The target was a DNA-binding protein from Niallia, or possibly a single domain of it.

Target sequence: MISISNEKELRSYIQDQLLFTSEAAELLECSRQAISLAVKNGTLEPVKDTGKERLFLRSDINAYKERRSRK

Its site ran from the N-terminal loop (Ile2 to Asn6), along a helix bearing Glu7, Leu10, Arg11, Tyr13, Ile14 and Gln17, to Leu18. It also took in the loop from Glu45 to Lys48, along with Leu57, Ser59 and Asp60. The binder was a helical minibinder of 74 residues.

Starting design: MLSPEELKKAAIKIAIELFKSGEDILIALYIVGRLISPGDLKEIRKKFKKMEKKAKKIKDEEEFEKLAKEFFNQ

In silico complex, binder last:
Amino acid sequence: MISISNEKELRSYIQDQLLFTSEAAELLECSRQAISLAVKNGTLEPVKDTGKERLFLRSDINAYKERRSRK
Amino acid sequence: MLSPEELKKAAIKIAIELFKSGEDILIALYIVGRLISPGDLKEIRKKFKKMEKKAKKIKDEEEFEKLAKEFFNQ
């Protein structure tokens, strides 16, 4: 349940939703290589991917984790 | 608790601030769009990608603000 009461909380929320590959790997309990493979295979899509910087949304990582667990 | 209108306004403000600093600016709009319309993820993602393509060509703050408002169907 998400409740945002002001602009400061919105900024914090936005920052909290952005994960680097290492943070995504920690959440998924897998290697960074496994994440790179999932991106290459199209099973996980980063929200930003510029070669210099790759970011994932926390909600996308959680959804991927749930899909993986149910199979 | 901010209303959906207040969230949209705040997201646009944040996006303009990021635009001025030269950082990746559109993610704030995308995150807020997903927050207020969680059932339409596929459509919101399509709108975001279309917006990203347009934003690459924009160097003027006024033009960017117009694009940001279009994302929320103003």
């Amino acid at each position: 349940m998400i409740s945002i009461s002001n602009e400061k909380e919105l900024r914090s929320y936005i920052q909290d939703q952005l994960l680097f590959t290492s943070e995504a790997a920690e959440l998924l309990e897998c290697s960074r290589q496994a994440i790179s493979l999932a991106v290459k295979n199209g099973t996980l899509e980063p929200v930003k991917d510029t070669g210099k910087e790759r970011l994932f949304l926390r909600s996308d990582i959680n959804a991927y984790k749930e899909r993986r667990s149910r199979k | 608790m901010l209303s959906p209108e207040e969230l949209k306004k705040a997201a646009i403000k944040i996006a303009i601030e990021l635009f001025k600093s030269g950082e990746d600016i559109l993610i704030a709009l995308y995150i807020v769009g997903r927050l207020i319309s969680p059932g339409d993820l596929k459509e919101i993602r399509k709108k975001f990608k279309k917006m990203e393509k347009k934003a690459k060509k924009i160097k003027d703050e006024e033009e960017f603000e117009k694009l940001a408002k279009e994302f929320f169907n103003q």

All structures, and every verdict on whether binding rose, fell or held, came from computation rather than measurement. Each design was compared with its parent, the best design up to that point.

## Design 1: L2G, Y30E

With L2G and Y30E, the design was expected to be a weaker binder. In the binder's opening loop, Leu2 had lain against target Ile4, Ser5 and Asn6, with a backbone hydrogen bond to Ile4. Tyr30, in helix 2, had covered target Val47 and Leu57. No reliable pose emerged, perhaps because glycine and glutamate gave up this nonpolar contact.

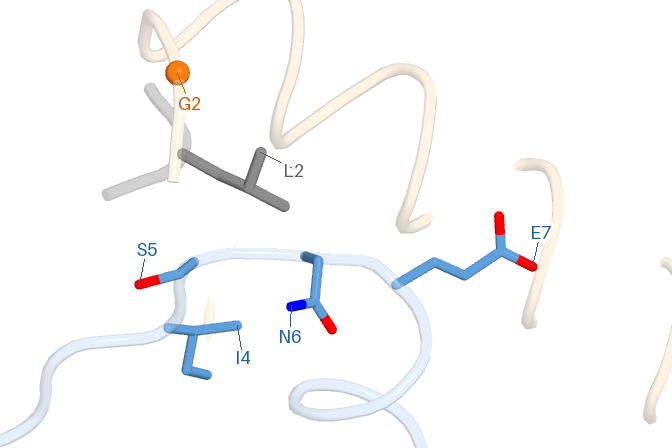
L2G laid onto the parent's pose near target Ile4, Ser5 and Asn6, with the old side chain gray, the new one orange and target residues blue. Dashes in these pictures mark polar contacts in a single prediction; some don't hold up in repeat predictions, and the text doesn't count them.

## Design 2: A10L, A28T

A10L and A28T gave what was expected to be a stronger binder, and it became the parent. In helix 1, the binder's Ala10 had only grazed the target's Leu10, whereas leucine packed against both that residue and Glu7. Thr28, in helix 2, brushed target Ile14 as alanine had, and binder Met1 gained contact with target Ser3. The leucine's longer reach seemed the likelier cause, though it was not tested alone.

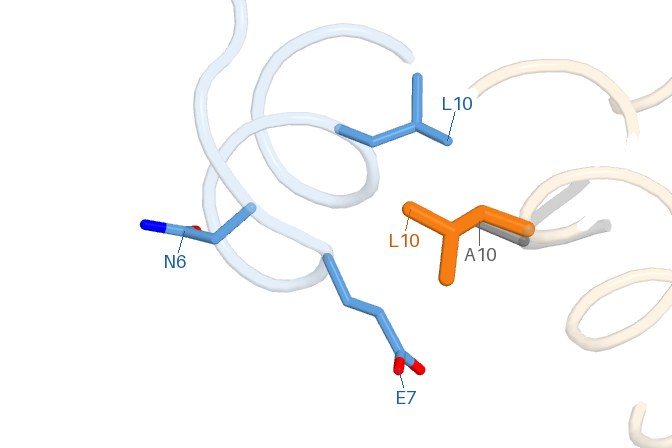
A10L beside target Asn6, Glu7 and Leu10.

## Design 3: V32I, R34I

The helix 2 mutations V32I and R34I were expected to make a weaker binder. Val32 had touched target Leu10. Arg34 had rested on target Leu57, hydrogen-bonded to Ser59 and formed a salt bridge with Asp60. The variant could not be placed confidently. Isoleucine can make neither polar interaction, a plausible cost, although extra bulk at position 32 may also have mattered.

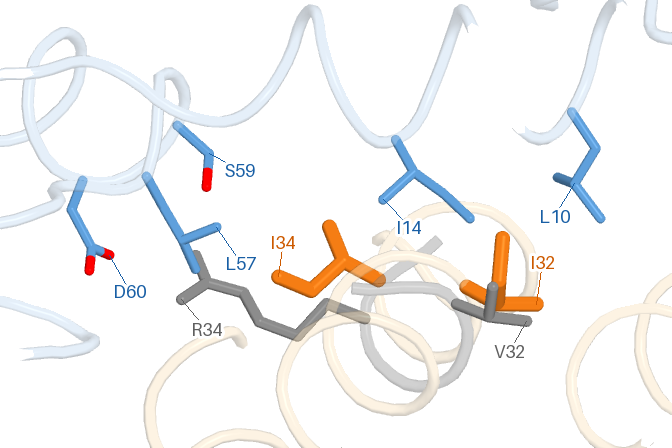
R34I and V32I with target Leu10, Ile14, Leu57, Ser59 and Asp60.

## Design 4: L2K, I27L, K49R

Combining L2K, I27L and K49R produced a design expected to be a much weaker binder. In the parent, Leu2 held the target's N-terminal loop, Ile27 in helix 2 met target Leu18, Val47 and Lys48, and Lys49 in helix 3 paired with target Glu45. Lysine at position 2 was the largest chemical change, but without a dependable pose, the subtler swaps could not be cleared.

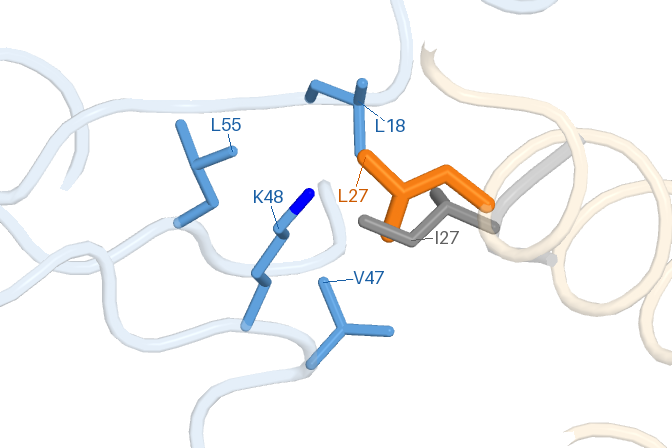
I27L near target Leu18, Val47 and Lys48.

## Design 5: L10N, A11V

After L10N and A11V, both in helix 1, a much weaker binder was expected. No convincing complex was found. Asparagine probably suited the spot against target Glu7 and Leu10 less well than the nonpolar leucine. Ala11 had scarcely reached target Leu10, and a branched valine there may have crowded the helix.

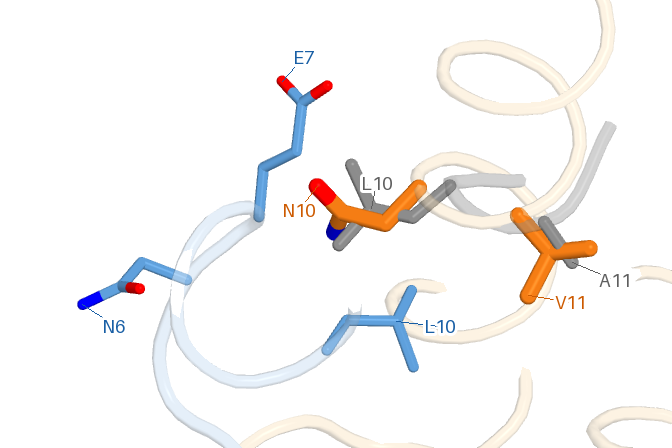
L10N and A11V opposite target Asn6, Glu7 and Leu10.

## Design 6: T28I, R45F

The design carrying T28I and R45F was expected to be a far weaker binder. Thr28 had made only glancing contact with target Ile14, while Arg45, in helix 3, had formed salt bridges with target Glu45 and Asp60. The pose became uncertain. An uncharged ring facing these acidic residues was a likely liability, though the isoleucine could have contributed.

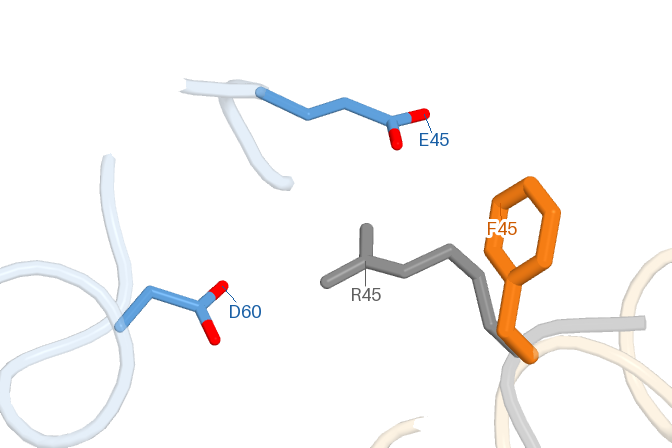
R45F overlaid on the parent's pose, with target Glu45 and Asp60.

## Design 7: I31Y, R45K

I31Y with R45K was expected to yield a much weaker binder. Ile31 had sat at the center of the interface, on helix 2, among target Tyr13, Ile14, Gln17, Leu18 and Leu57. Tyrosine may have been too large for this hollow, and lysine, though still positive, may have reached target Glu45 and Asp60 less well than arginine. No trustworthy pose was available to check either idea.

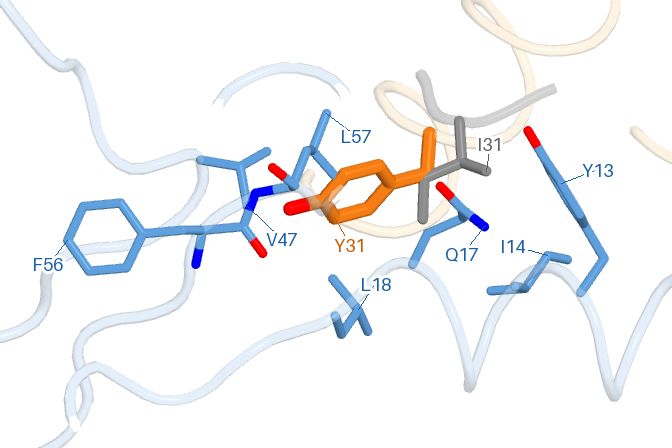
I31Y placed on the parent's pose among target Tyr13, Ile14, Gln17, Leu18 and Leu57.

## Design 8: L10N, R34G

Pairing L10N with R34G left a design expected to be a far weaker binder, with no settled pose. It gave up the leucine that faced target Glu7 and Leu10, as well as the arginine that engaged target Leu57, Ser59 and Asp60. Both asparagine and glycine also tend to destabilize helices.

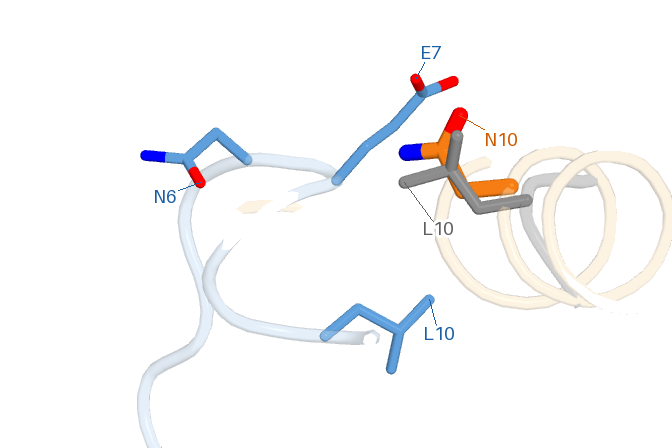
L10N next to target Asn6, Glu7 and Leu10.

## Design 9: L35R, M51L

With L35R and M51L, the design was expected to be about as strong a binder as the parent, which was kept. Leu35, in helix 2, had packed against target Ile2 and Tyr13. Arginine kept Tyr13, reached target Met1 and Ile4, and hydrogen-bonded to the backbone of Ile2, so its long chain and polar tip apparently made a fair exchange. Position 51, in helix 3, stayed clear of the target. Binder Asp24 and Thr28 gained packing on target Lys48 and Ile14, respectively, while binder Met1 lost its hold on Ser3.

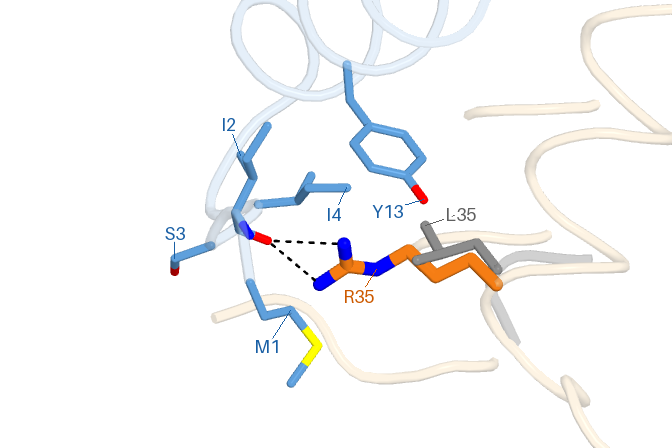
L35R with target Met1, Ile2, Ile4 and Tyr13.

## Design 10: I25P, L41K, E62K

Together, I25P, L41K and E62K were expected to make a much stronger binder, and all were carried forward. None of the original residues had touched the target steadily. Lys41, in helix 3, now formed a salt bridge with target Asp60, while Pro25 in helix 2 and Lys62 in helix 4 remained out of contact.

Meanwhile, binder Ile27 lost target Val47, Arg34 lost its hydrogen bond to Ser59, and Lys49 lost its bridge to Glu45. The new charge pair may have helped, as may a proline steadying the start of its helix, but the contacts alone did not explain so large a gain.

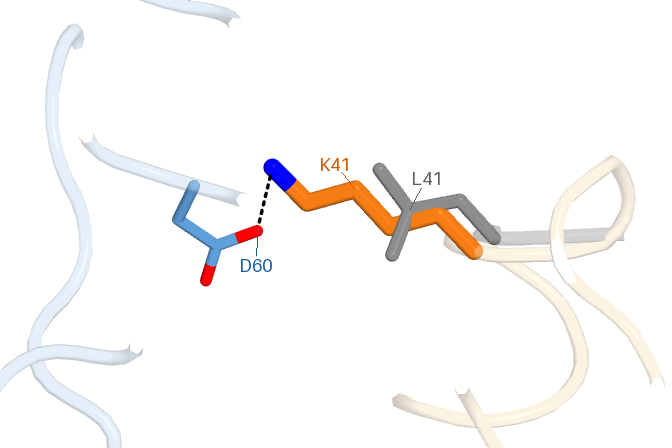
L41K beside target Asp60.

## Design 11: L2K, I31F, R34D

A far weaker binder was expected from L2K, I31F and R34D. The prediction offered no firm pose, and each mutation had a plausible cost. Lysine replaced the leucine on target Ile4, phenylalanine brought a ring into the hollow by target Tyr13 and Leu18, and aspartate put a negative charge where arginine had paired with target Asp60.

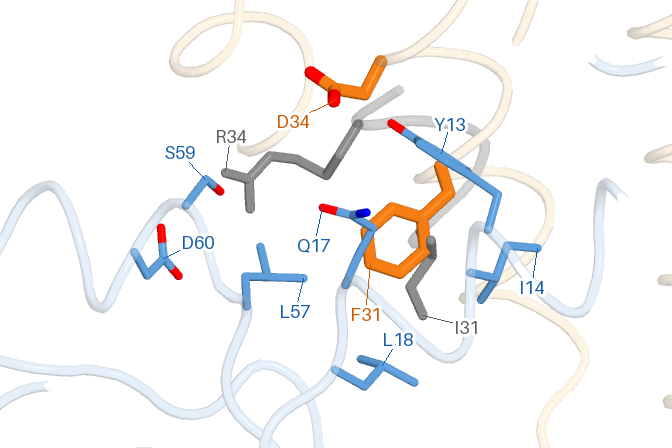
I31F and R34D with target Tyr13, Ile14, Leu18, Leu57 and Asp60.

## Design 12: M1R, E17Y

M1R and E17Y gave a design expected to be a much weaker binder. The terminal Met1 had skimmed target Ser3, Ile4 and Ser5, and Arg1 made a backbone hydrogen bond to Ser5. In helix 1, Glu17 had formed a salt bridge with target Arg11, despite lying near the like-charged Glu7, whereas tyrosine hardly touched Arg11. Binder Ile14 gained contact with target Glu7, but the lost bridge probably outweighed these additions.

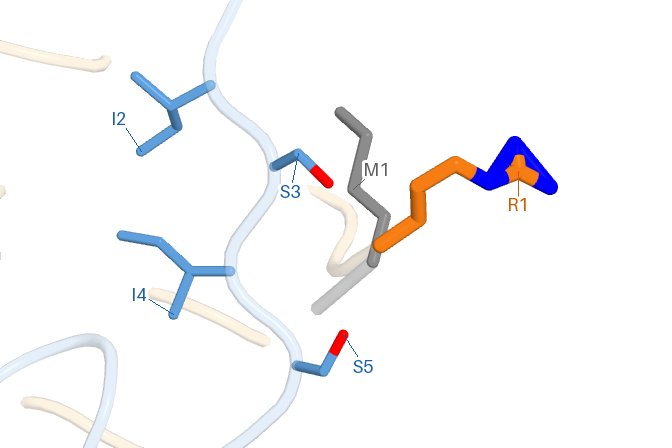
M1R along target Ile2, Ser3, Ile4 and Ser5.

## Design 13: M1R, I31V

When M1R was combined with I31V, the design was expected to be a stronger binder, and it became the parent. Arg1 touched the target as lightly as methionine had. Val31 kept target Tyr13, Ile14, Gln17 and Leu18 but let go of Leu57, while binder Ile27 regained target Val47 and Val32 reached target Ile14. The smaller side chain may have let helix 2 settle closer. Since M1R was tolerated here, E17Y looked the likelier problem in design 12.

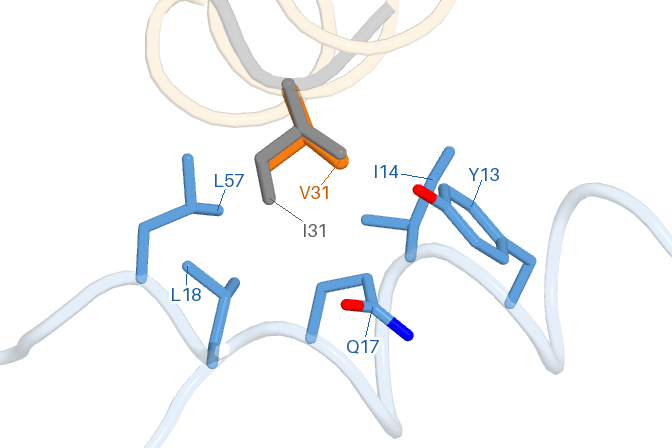
I31V among target Tyr13, Ile14, Gln17, Leu18 and Leu57.

## Design 14: E17S, R34S, R45S

The serine mutations E17S, R34S and R45S were expected to produce a far weaker binder. Their salt bridges, to target Arg11, Asp60 and Glu45 respectively, all disappeared, leaving faint contacts with Arg11, Leu57 and Glu45. Binder Lys13 also lost packing on target Glu7. Binder Tyr30 picked up target Leu57 and Lys49 paired with Glu45 again, but these apparently could not make up for the long, charged side chains.

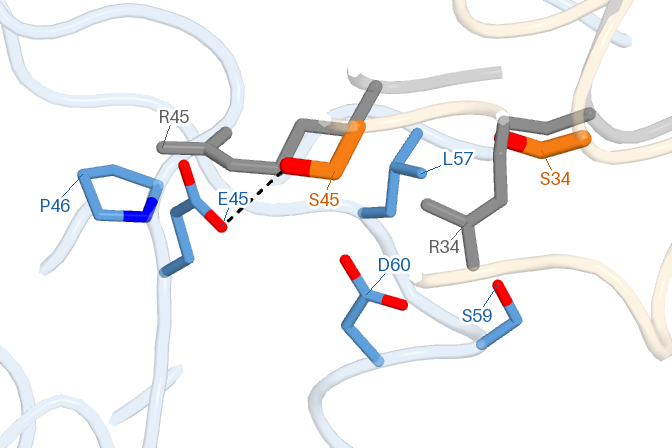
R34S and R45S facing target Glu45, Leu57, Ser59 and Asp60.

## Design 15: L10E, T28A

With L10E and T28A, a much weaker binder was expected, and no credible pose was obtained. T28A restored the starting alanine near target Ile14. Glutamate was the likelier problem, since it set a negative charge beside target Glu7 and gave up the leucine's nonpolar contact with target Leu10.

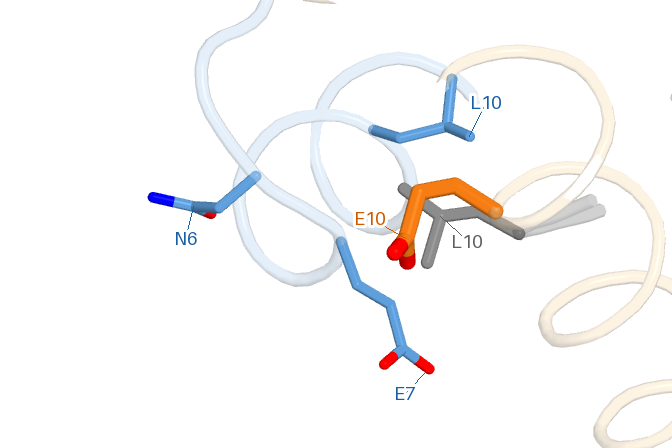
L10E near target Asn6, Glu7 and Leu10.

## Design 16: E43K, I58V

E43K, in helix 3, and I58V, in a loop, were expected to give a weaker binder. Neither position touched the target consistently before or after, so the contacts did not account for the decline. An effect on the binder's own fold was possible.

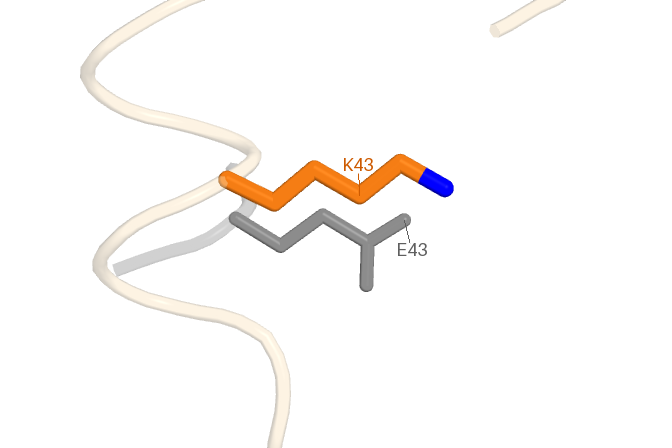
E43K, with no target residue close enough to be drawn.

## Design 17: V31D, K41L

The combination of V31D and K41L was expected to be a far weaker binder, and its placement was unreliable. Aspartate would bury a charge where valine had met target Tyr13, Ile14, Gln17 and Leu18. Restoring Leu41 also removed the lysine that paired with target Asp60, so both mutations may have hurt.

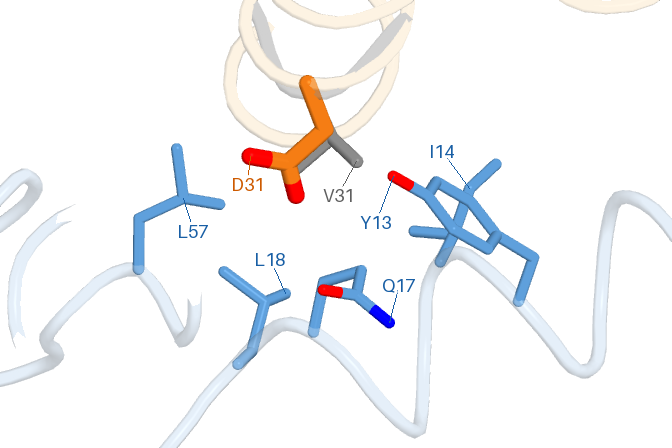
V31D superimposed on the parent's pose, with target Tyr13, Ile14, Gln17, Leu18 and Leu57.

## The final design

Design 13 was the best overall, carrying M1R, A10L, I25P, A28T, I31V, L41K and E62K. It had a confidently predicted interface and was expected to be a much stronger binder than the starting design.

Final sequence: RLSPEELKKLAIKIAIELFKSGEDPLITLYVVGRLISPGDKKEIRKKFKKMEKKAKKIKDEKEFEKLAKEFFNQ

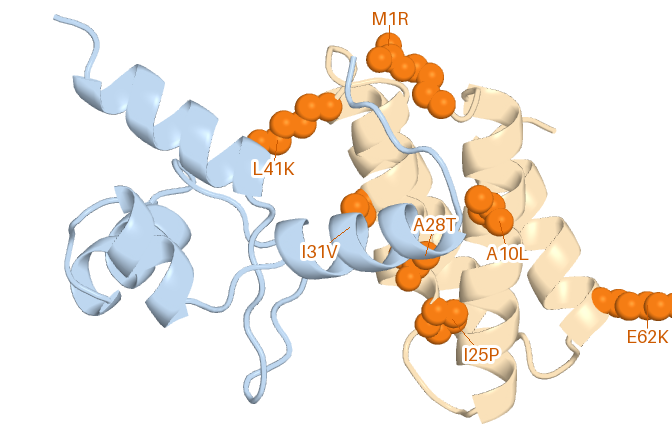
The final complex, with the target pale blue, the binder pale orange and side chains that differ from the start as orange spheres.

## What this target wants from a binder

The predictions favored a nonpolar center bordered by complementary charges, though mutations always came in groups, so single-position preferences remained inferences. Binder Leu2, Leu7, Leu10 and Ile14 covered the target's N-terminal loop and the helix bearing its Leu10. Binder Ile27, Tyr30, Val31, Val32 and Leu35 covered the surface around target Tyr13, Ile14, Leu18 and Val47. Leucine was favored at binder position 10 and a compact aliphatic residue at 31, while 35 also accepted arginine.

Around the rim, the favored pattern put positive side chains at binder positions 34 and 41 for target Asp60, at 45 for Glu45, and at 13 for Glu7. Acidic residues at binder positions 17 and 24 matched target Arg11 and Lys48.

The predictions argued against aromatic or acidic residues at binder position 31, asparagine or glutamate at 10, glycine or lysine at 2, and loss of the charges at 17, 34 and 45.